Nanobody variants against a HAD family hydrolase

The target is a HAD family hydrolase with the sequence: MLVVFDLDGTLIDSSRSILESHKAAWKSVNAKCPPKEKILKLTGLPLIDIMQKLGPEYDPRALAKVYSQTYMEATRHEKLFDGITELLANKFRAAVATGKSQRGADRVIKHFGFEGRFEVILGGNSVPNPKPNPDLLFSIMESTGTKDLIMVGDTTYDLEMADAAGVRGVGVSWGHHPSKLLSKWAPVVNSVEELRQHLKV

The starting nanobody, numbered sequentially rather than by an antibody scheme, is: EVQLVESGGGVVQPGGSLRLSCAASGFTIDDYILYWYRQAAGIERELIASIYVAGITMYVDSVKGRFTISRDNSENTMYLQMNSLRAEDTGLYYCAARLPREPLEYGYWGQGTLVTVSS

The predicted pose of the binder on its target:
Amino acid sequence: MLVVFDLDGTLIDSSRSILESHKAAWKSVNAKCPPKEKILKLTGLPLIDIMQKLGPEYDPRALAKVYSQTYMEATRHEKLFDGITELLANKFRAAVATGKSQRGADRVIKHFGFEGRFEVILGGNSVPNPKPNPDLLFSIMESTGTKDLIMVGDTTYDLEMADAAGVRGVGVSWGHHPSKLLSKWAPVVNSVEELRQHLKV
Amino acid sequence: EVQLVESGGGVVQPGGSLRLSCAASGFTIDDYILYWYRQAAGIERELIASIYVAGITMYVDSVKGRFTISRDNSENTMYLQMNSLRAEDTGLYYCAARLPREPLEYGYWGQGTLVTVSS
């Protein structure tokens, strides 16, 4: 069994970094920052798509540029969720499938000292169709030689991707999407210890 | 003052062995995840080994079976035993430490100890 993780909202608590970066982006176009709930609902999609959905009257590339510049300064606020370090210390096969760019995913892995822990790390721009399409999981299957995957994620985009790929999913309640939305797609766990028990690792 | 200080580097022939030490002062290593990184000339610093609070170890493939990371919490020191050394192991070796939730980037880093593997 190969466990596939999302990053933001699953392994890393980046909510402060995300919200600060939105605040800066919307200020740069003299617009009101969208409500936190609306932002978090879309988090997990490619950044350009998020900006287009939040403010269709604005240039999404201009918003994304300021967002990304601010985020690089806000990385100091990134933390691991409680229990993640201990979970990843266990012996099991792991990979990453994230909506972040490949460069952003590689940065996070280095940022927390997880180099070599994951067999493959794929960002959203490494495949033709990002989440919720199955492309990331198919690429992981090819790279690792196994179809016995379980997707662990905090958004419906993660669990929809798993369903589209014919892969088991498990939702985590501590991230961006509420348990009620996630439970439509997969079983939901409420702590990293519950996740460990569900994965049997 | 908080410090990590590496020692034990030097010049060694291919096939030789070295033991590196990383001594902590100003804090205790008990609750920290500990790391060895190396940097060869012209290359970015790379992770080579890690040891978790519970003692679980991880290695990159290029050193697996040749290097052994260990920790001695009572001596407040981490070690790297390097056997069967190769020319490509030449570089500056750093130790680093982080708490379980904290990013390693903003953790504690040593200044490095030089290992040269040459004829």

All structures and outcomes here come from computational prediction, not from an assay.

Step 1 mutates binder glutamate 105 to aspartate, and the resulting complex is predicted to be tighter than with the starting nanobody. Either residue at this CDR3 position rests against target His111 and hydrogen bonds to it, including backbone to backbone. The contacts do not explain the gain, though a shorter acid may hold the same arrangement with less flexibility. Asp105 enters the running best.

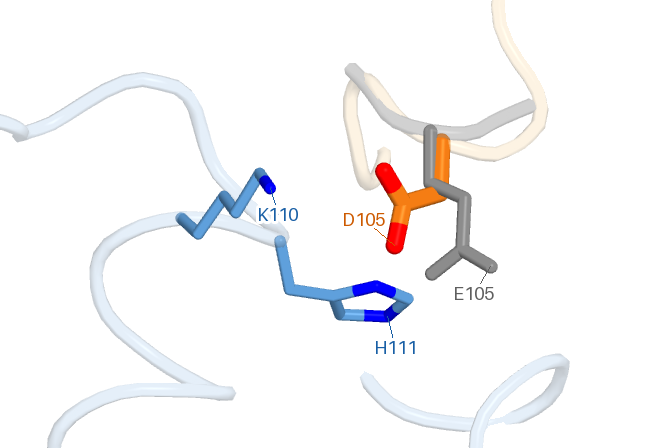
Glutamate 105 to aspartate beside target Lys110 and His111, with the old side chain gray, the new one orange and target residues blue. Each close-up shows one of several predicted models, with close polar atoms joined by dashes; the text counts only contacts that most of the models share.

Step 2 changes binder tyrosine 52 to glutamate and aspartate 105 to asparagine. Against the running best, the pair is predicted to make a far poorer binder. Tyr52 in CDR2 lies against target Thr85 and Ala89, and Asp105 holds target His111, but the variant cannot be placed reliably. Putting a charge against a small nonpolar patch could be costly, as could removing one at 105.

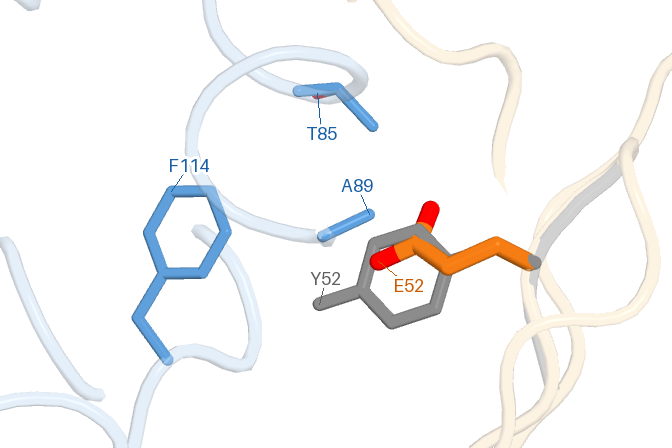
Tyrosine 52 to glutamate, overlaid on the earlier pose, near target Thr85, Ala89 and Phe114.

Step 3 takes binder arginine 101 to tyrosine, which is predicted to be strongly detrimental to binding. Arg101 in CDR3 hydrogen bonds to the backbone of target Leu80 through both its main chain and its side chain, and forms a salt bridge with target Asp82. The variant has no dependable pose, plausibly because a neutral ring cannot replace a flexible, charged hydrogen bond donor.

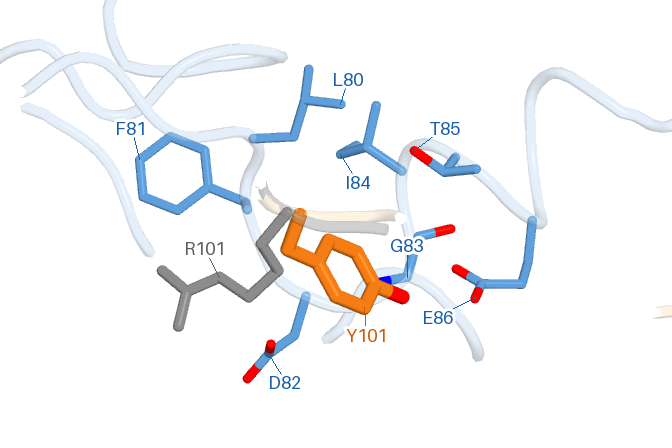
Arginine 101 to tyrosine, overlaid on the earlier pose, along target Leu80 to Glu86.

Step 4 mutates binder arginine 101 to glycine, and the complex is expected to be much looser than with the running best. No clear binding mode emerges. Glycine has no side chain to offer target Leu80 or Asp82, and it may also slacken the loop.

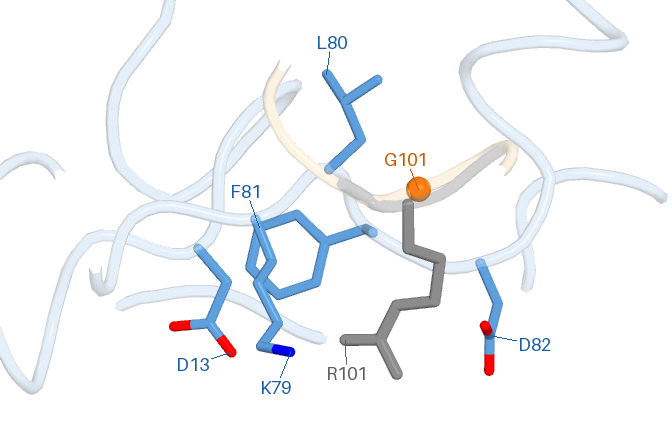
Arginine 101 to glycine, overlaid on the earlier pose, near target Lys79, Leu80 and Asp82.

Step 5 changes binder proline 100 to aspartate, which is predicted to leave a far poorer binder. Pro100 in CDR3 hydrogen bonds through its backbone to target Thr85, while the variant's placement is uncertain. Aspartate could in principle make that bond too, so the loss may reflect proline's shaping of the loop or an unwelcome charge.

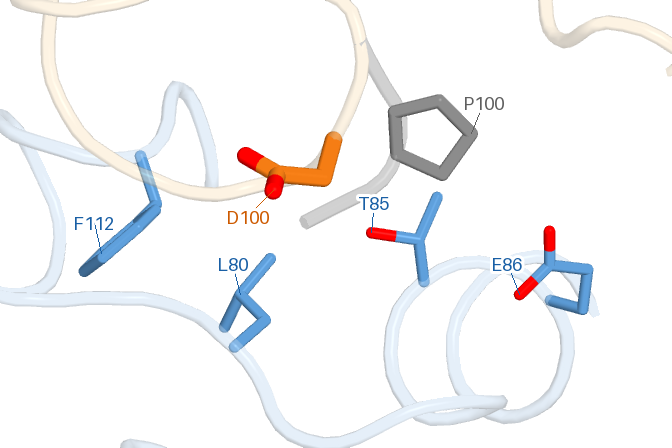
Proline 100 to aspartate, overlaid on the earlier pose, near target Thr85, Glu86 and Phe112.

Step 6 takes binder tyrosine 106 to histidine, and the computed effect on binding is strongly detrimental. Tyr106 in CDR3 leans on target Arg76 and His111, whereas the variant yields no trustworthy contacts. The smaller, more polar ring probably covers these two side chains less well.

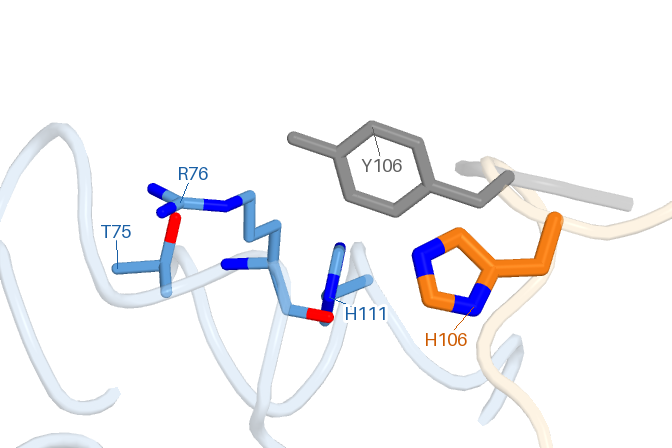
Tyrosine 106 to histidine beside target Thr75, Arg76 and His111.

Step 7 combines binder isoleucine 33 to leucine with glutamate 102 to tryptophan. The complex is predicted to be much looser than with the running best. Ile33 in CDR1 touches target Thr85, and Glu102 in CDR3 forms a salt bridge with target Lys79. The variant finds no convincing pose. Trading that charge pair for a bulky ring is a plausible cause, but neither mutation is tested alone.

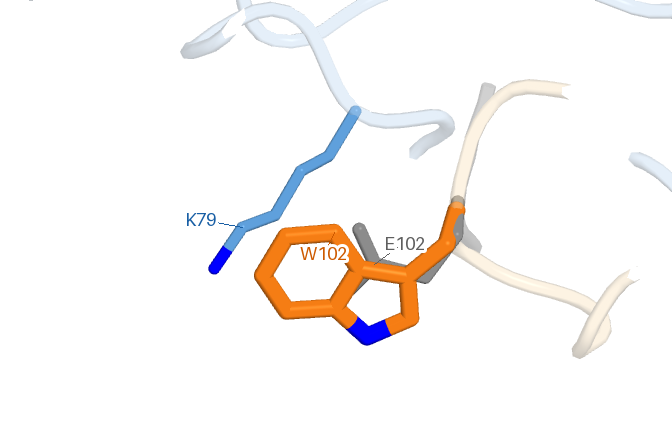
Glutamate 102 to tryptophan beside target Lys79.

Step 8 mutates binder isoleucine 33 to valine, which is predicted to make a better binder than the running best. The shorter Val33 only grazes target Thr85, while binder Pro100 now settles against that residue. Trimming CDR1 may give CDR3 room to sit closer. Val33 is carried forward with Asp105.

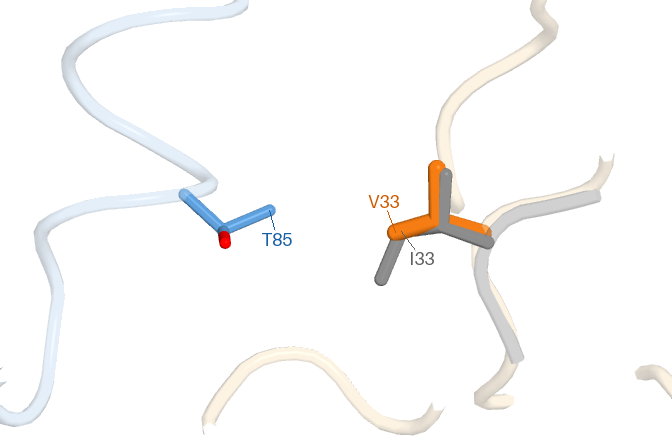
Isoleucine 33 to valine beside target Thr85.

Step 9 repeats binder arginine 101 to glycine, now alongside Val33, and it is predicted to be strongly detrimental to binding. Gly101 keeps the main-chain hydrogen bond with target Leu80, but loses the side-chain bond to that residue and the packing against target Asp82. The main-chain link alone appears insufficient.

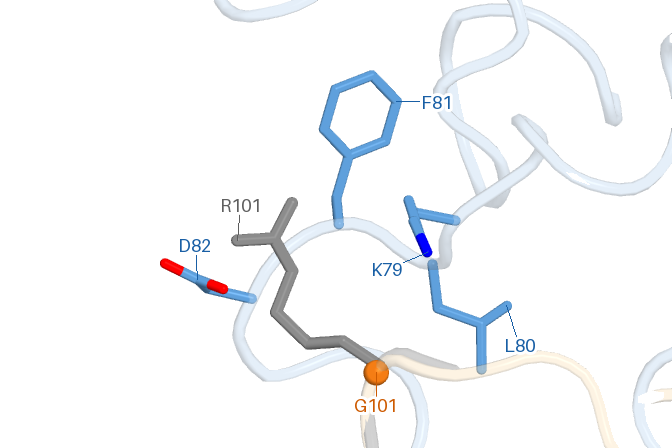
Arginine 101 to glycine beside target Lys79, Leu80, Phe81 and Asp82.

Step 10 changes binder isoleucine 56 to serine, and the modelled complex is likely much looser than with the running best. Both residues at this CDR2 position touch target Ala89, so the contacts do not account for the drop. A small polar side chain may simply bury less nonpolar surface in this region.

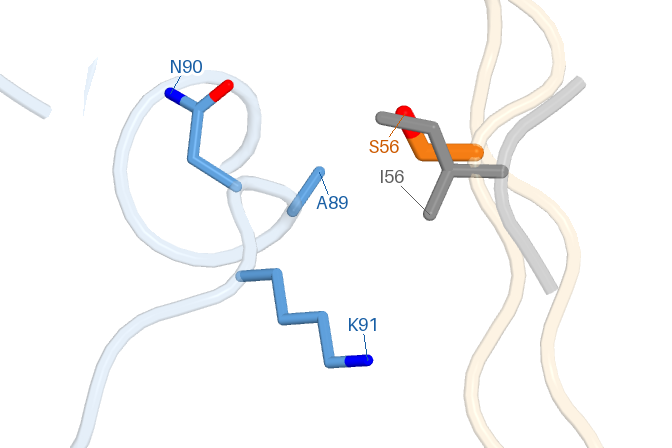
Isoleucine 56 to serine beside target Ala89, Asn90 and Lys91.

Step 11 takes binder threonine 57 to lysine, which is predicted to leave binding about unchanged. Thr57 in CDR2 only brushes target Lys91, and Lys57 makes no lasting contact, suggesting that this side chain contributes little. The running best keeps threonine.

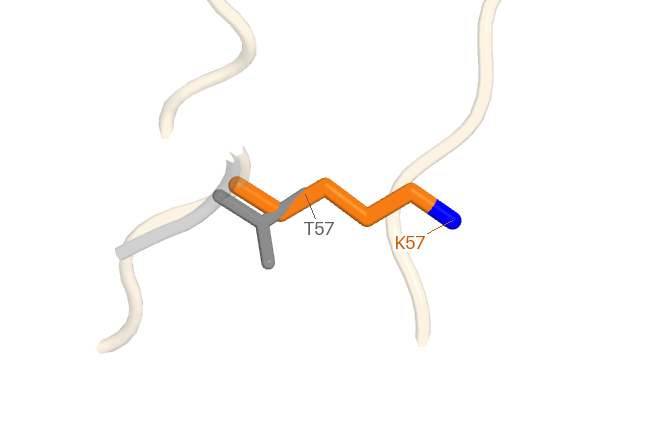
Threonine 57 to lysine, with no target residue close enough to draw.

Step 12 mutates binder arginine 101 to lysine, and the predicted effect on binding is detrimental. Lys101 retains the main-chain bond with target Leu80 and the packing against target Asp82, even forming a salt bridge there that the running best now lacks. It loses the side-chain hydrogen bond to the Leu80 backbone. Since the drop is milder than with glycine or tyrosine, a long cationic chain seems to do part of the job, with arginine's guanidinium group supplying the rest.

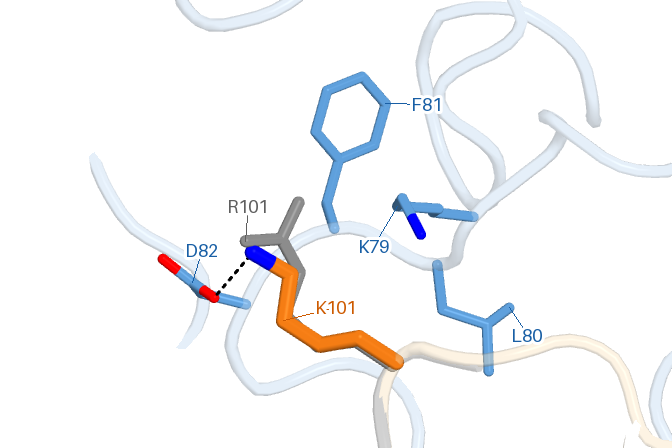
Arginine 101 to lysine beside target Lys79, Leu80, Phe81 and Asp82.

Step 13 changes binder proline 103 to leucine, and the complex is expected to be much looser. Pro103 in CDR3 nestles against target His111 and Phe112, while the variant has no well-defined position. Leucine is also nonpolar, so proline's compact shape and constrained backbone are probably what matter.

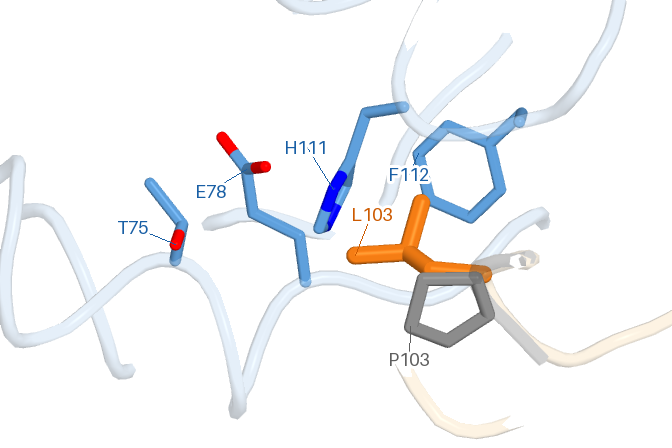
Proline 103 to leucine, overlaid on the earlier pose, near target His111 and Phe112.

Step 14 pairs binder arginine 98 to lysine with aspartate 105 to phenylalanine. Against the running best, this is predicted to give a far poorer binder. Arg98 in CDR3 hydrogen bonds to target Thr85 and the backbone of target Phe112, and Asp105 to target His111. No reliable pose remains. Lysine may fail to bridge two partners, and a phenyl ring cannot replace aspartate's hydrogen bonding, but the two effects cannot be separated.

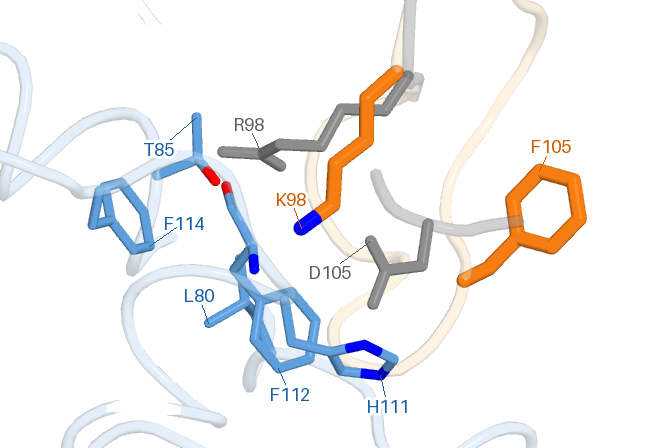
Arginine 98 to lysine and aspartate 105 to phenylalanine, overlaid on the earlier pose, near target Thr85, His111 and Phe112.

Step 15 takes binder isoleucine 56 to phenylalanine and threonine 57 to asparagine, a combination predicted to be detrimental to binding. Where Ile56 touches only target Ala89, Phe56 adds a backbone hydrogen bond to it and reaches target Asn90, Lys91 and Arg117. Asn57 loses threonine's faint touch on Lys91. The broader contact does not explain the decline, and neither mutation can be singled out.

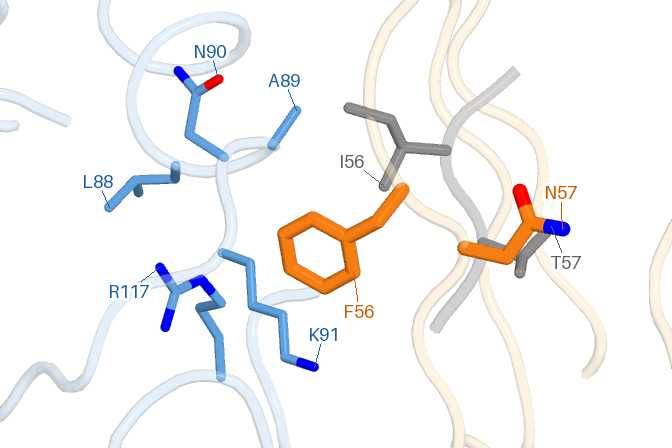
Isoleucine 56 to phenylalanine and threonine 57 to asparagine beside target Ala89, Asn90, Lys91 and Arg117.

Step 16 combines binder isoleucine 56 to serine with methionine 58 to tyrosine. The complex is predicted to be tighter than with the running best. Ser56 hardly reaches target Ala89, and position 58, also in CDR2, moves from target Ala89 and Arg117 to lie against target Gly116. Serine alone fares much worse on the same background in step 10, so the rescue belongs to Tyr58, perhaps because glycine leaves an open stretch of backbone for a flat ring. Whether the tyrosine needs a small neighbour is untested. Both mutations are kept.

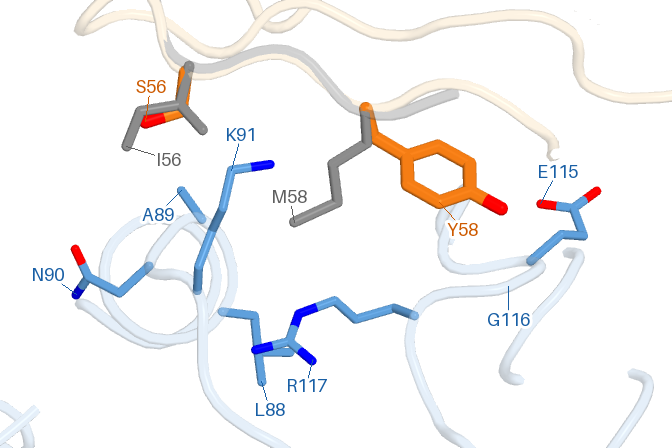
Isoleucine 56 to serine and methionine 58 to tyrosine beside target Ala89, Gly116 and Arg117.

Step 17 changes binder tyrosine 52 to proline and leucine 104 to glycine, which is predicted to leave a far poorer binder. Tyr52 covers target Thr85 and Ala89, while Leu104 in CDR3 pairs its backbone with target His111 and touches target Phe112. The variant cannot be positioned with confidence. Both mutations remove packing surface and could disturb their loops, so either may be responsible.

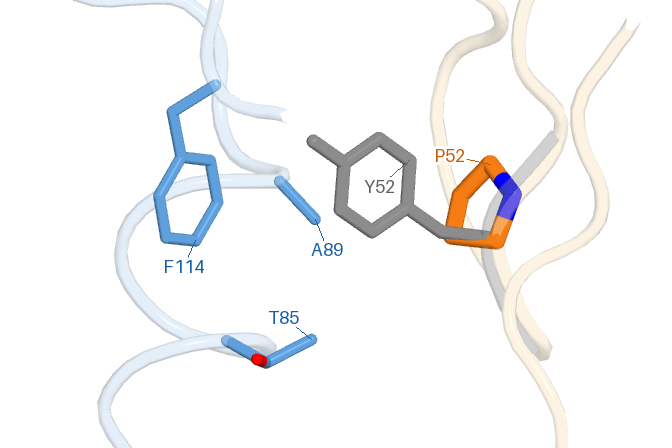
Tyrosine 52 to proline, overlaid on the earlier pose, near target Thr85, Ala89 and Phe114.

The best design overall comes from step 16 and is predicted to bind far better than the start. It carries isoleucine 33 to valine, isoleucine 56 to serine, methionine 58 to tyrosine and glutamate 105 to aspartate.

Its sequence is: EVQLVESGGGVVQPGGSLRLSCAASGFTIDDYVLYWYRQAAGIERELIASIYVAGSTYYVDSVKGRFTISRDNSENTMYLQMNSLRAEDTGLYYCAARLPREPLDYGYWGQGTLVTVSS

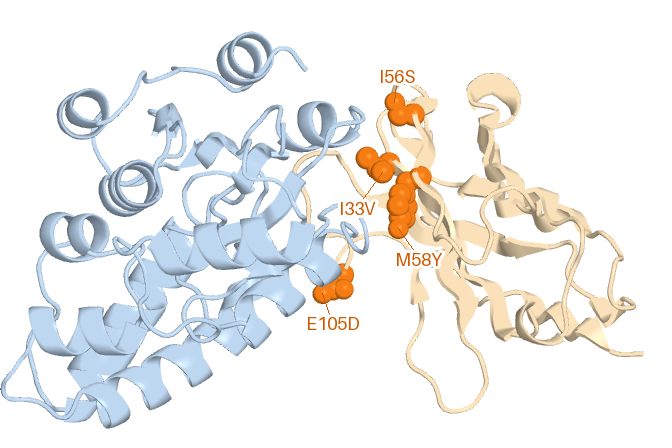
The whole final complex, with the target pale blue, the binder pale orange and side chains that differ from the start as orange spheres.

The predictions favor a binder whose CDR3 hydrogen bonds to the target's exposed backbone. That means arginine at 101 for target Leu80, and aspartate rather than glutamate at 105 for target His111, supported by prolines at 100 and 103 and by tyrosine at 106 against target Arg76 and His111. Binder Arg98 bridges target Thr85 and Phe112, binder Glu102 pairs with target Lys79, and binder Leu104 and Tyr52 supply packing. These four look worth keeping, although each is changed only in a double mutation. The framework contacts, from binder Tyr37 and Leu47 to target Glu115 and from binder Glu44 to target Lys110, persist but are untested.

Outside CDR3, the predictions favor a compact valine at binder position 33 and a tyrosine at 58 against target Gly116, with some freedom at 57. They disfavor serine at 56 without that tyrosine, replacing either CDR3 proline, shrinking the ring at 106 and treating lysine as a substitute for Arg101.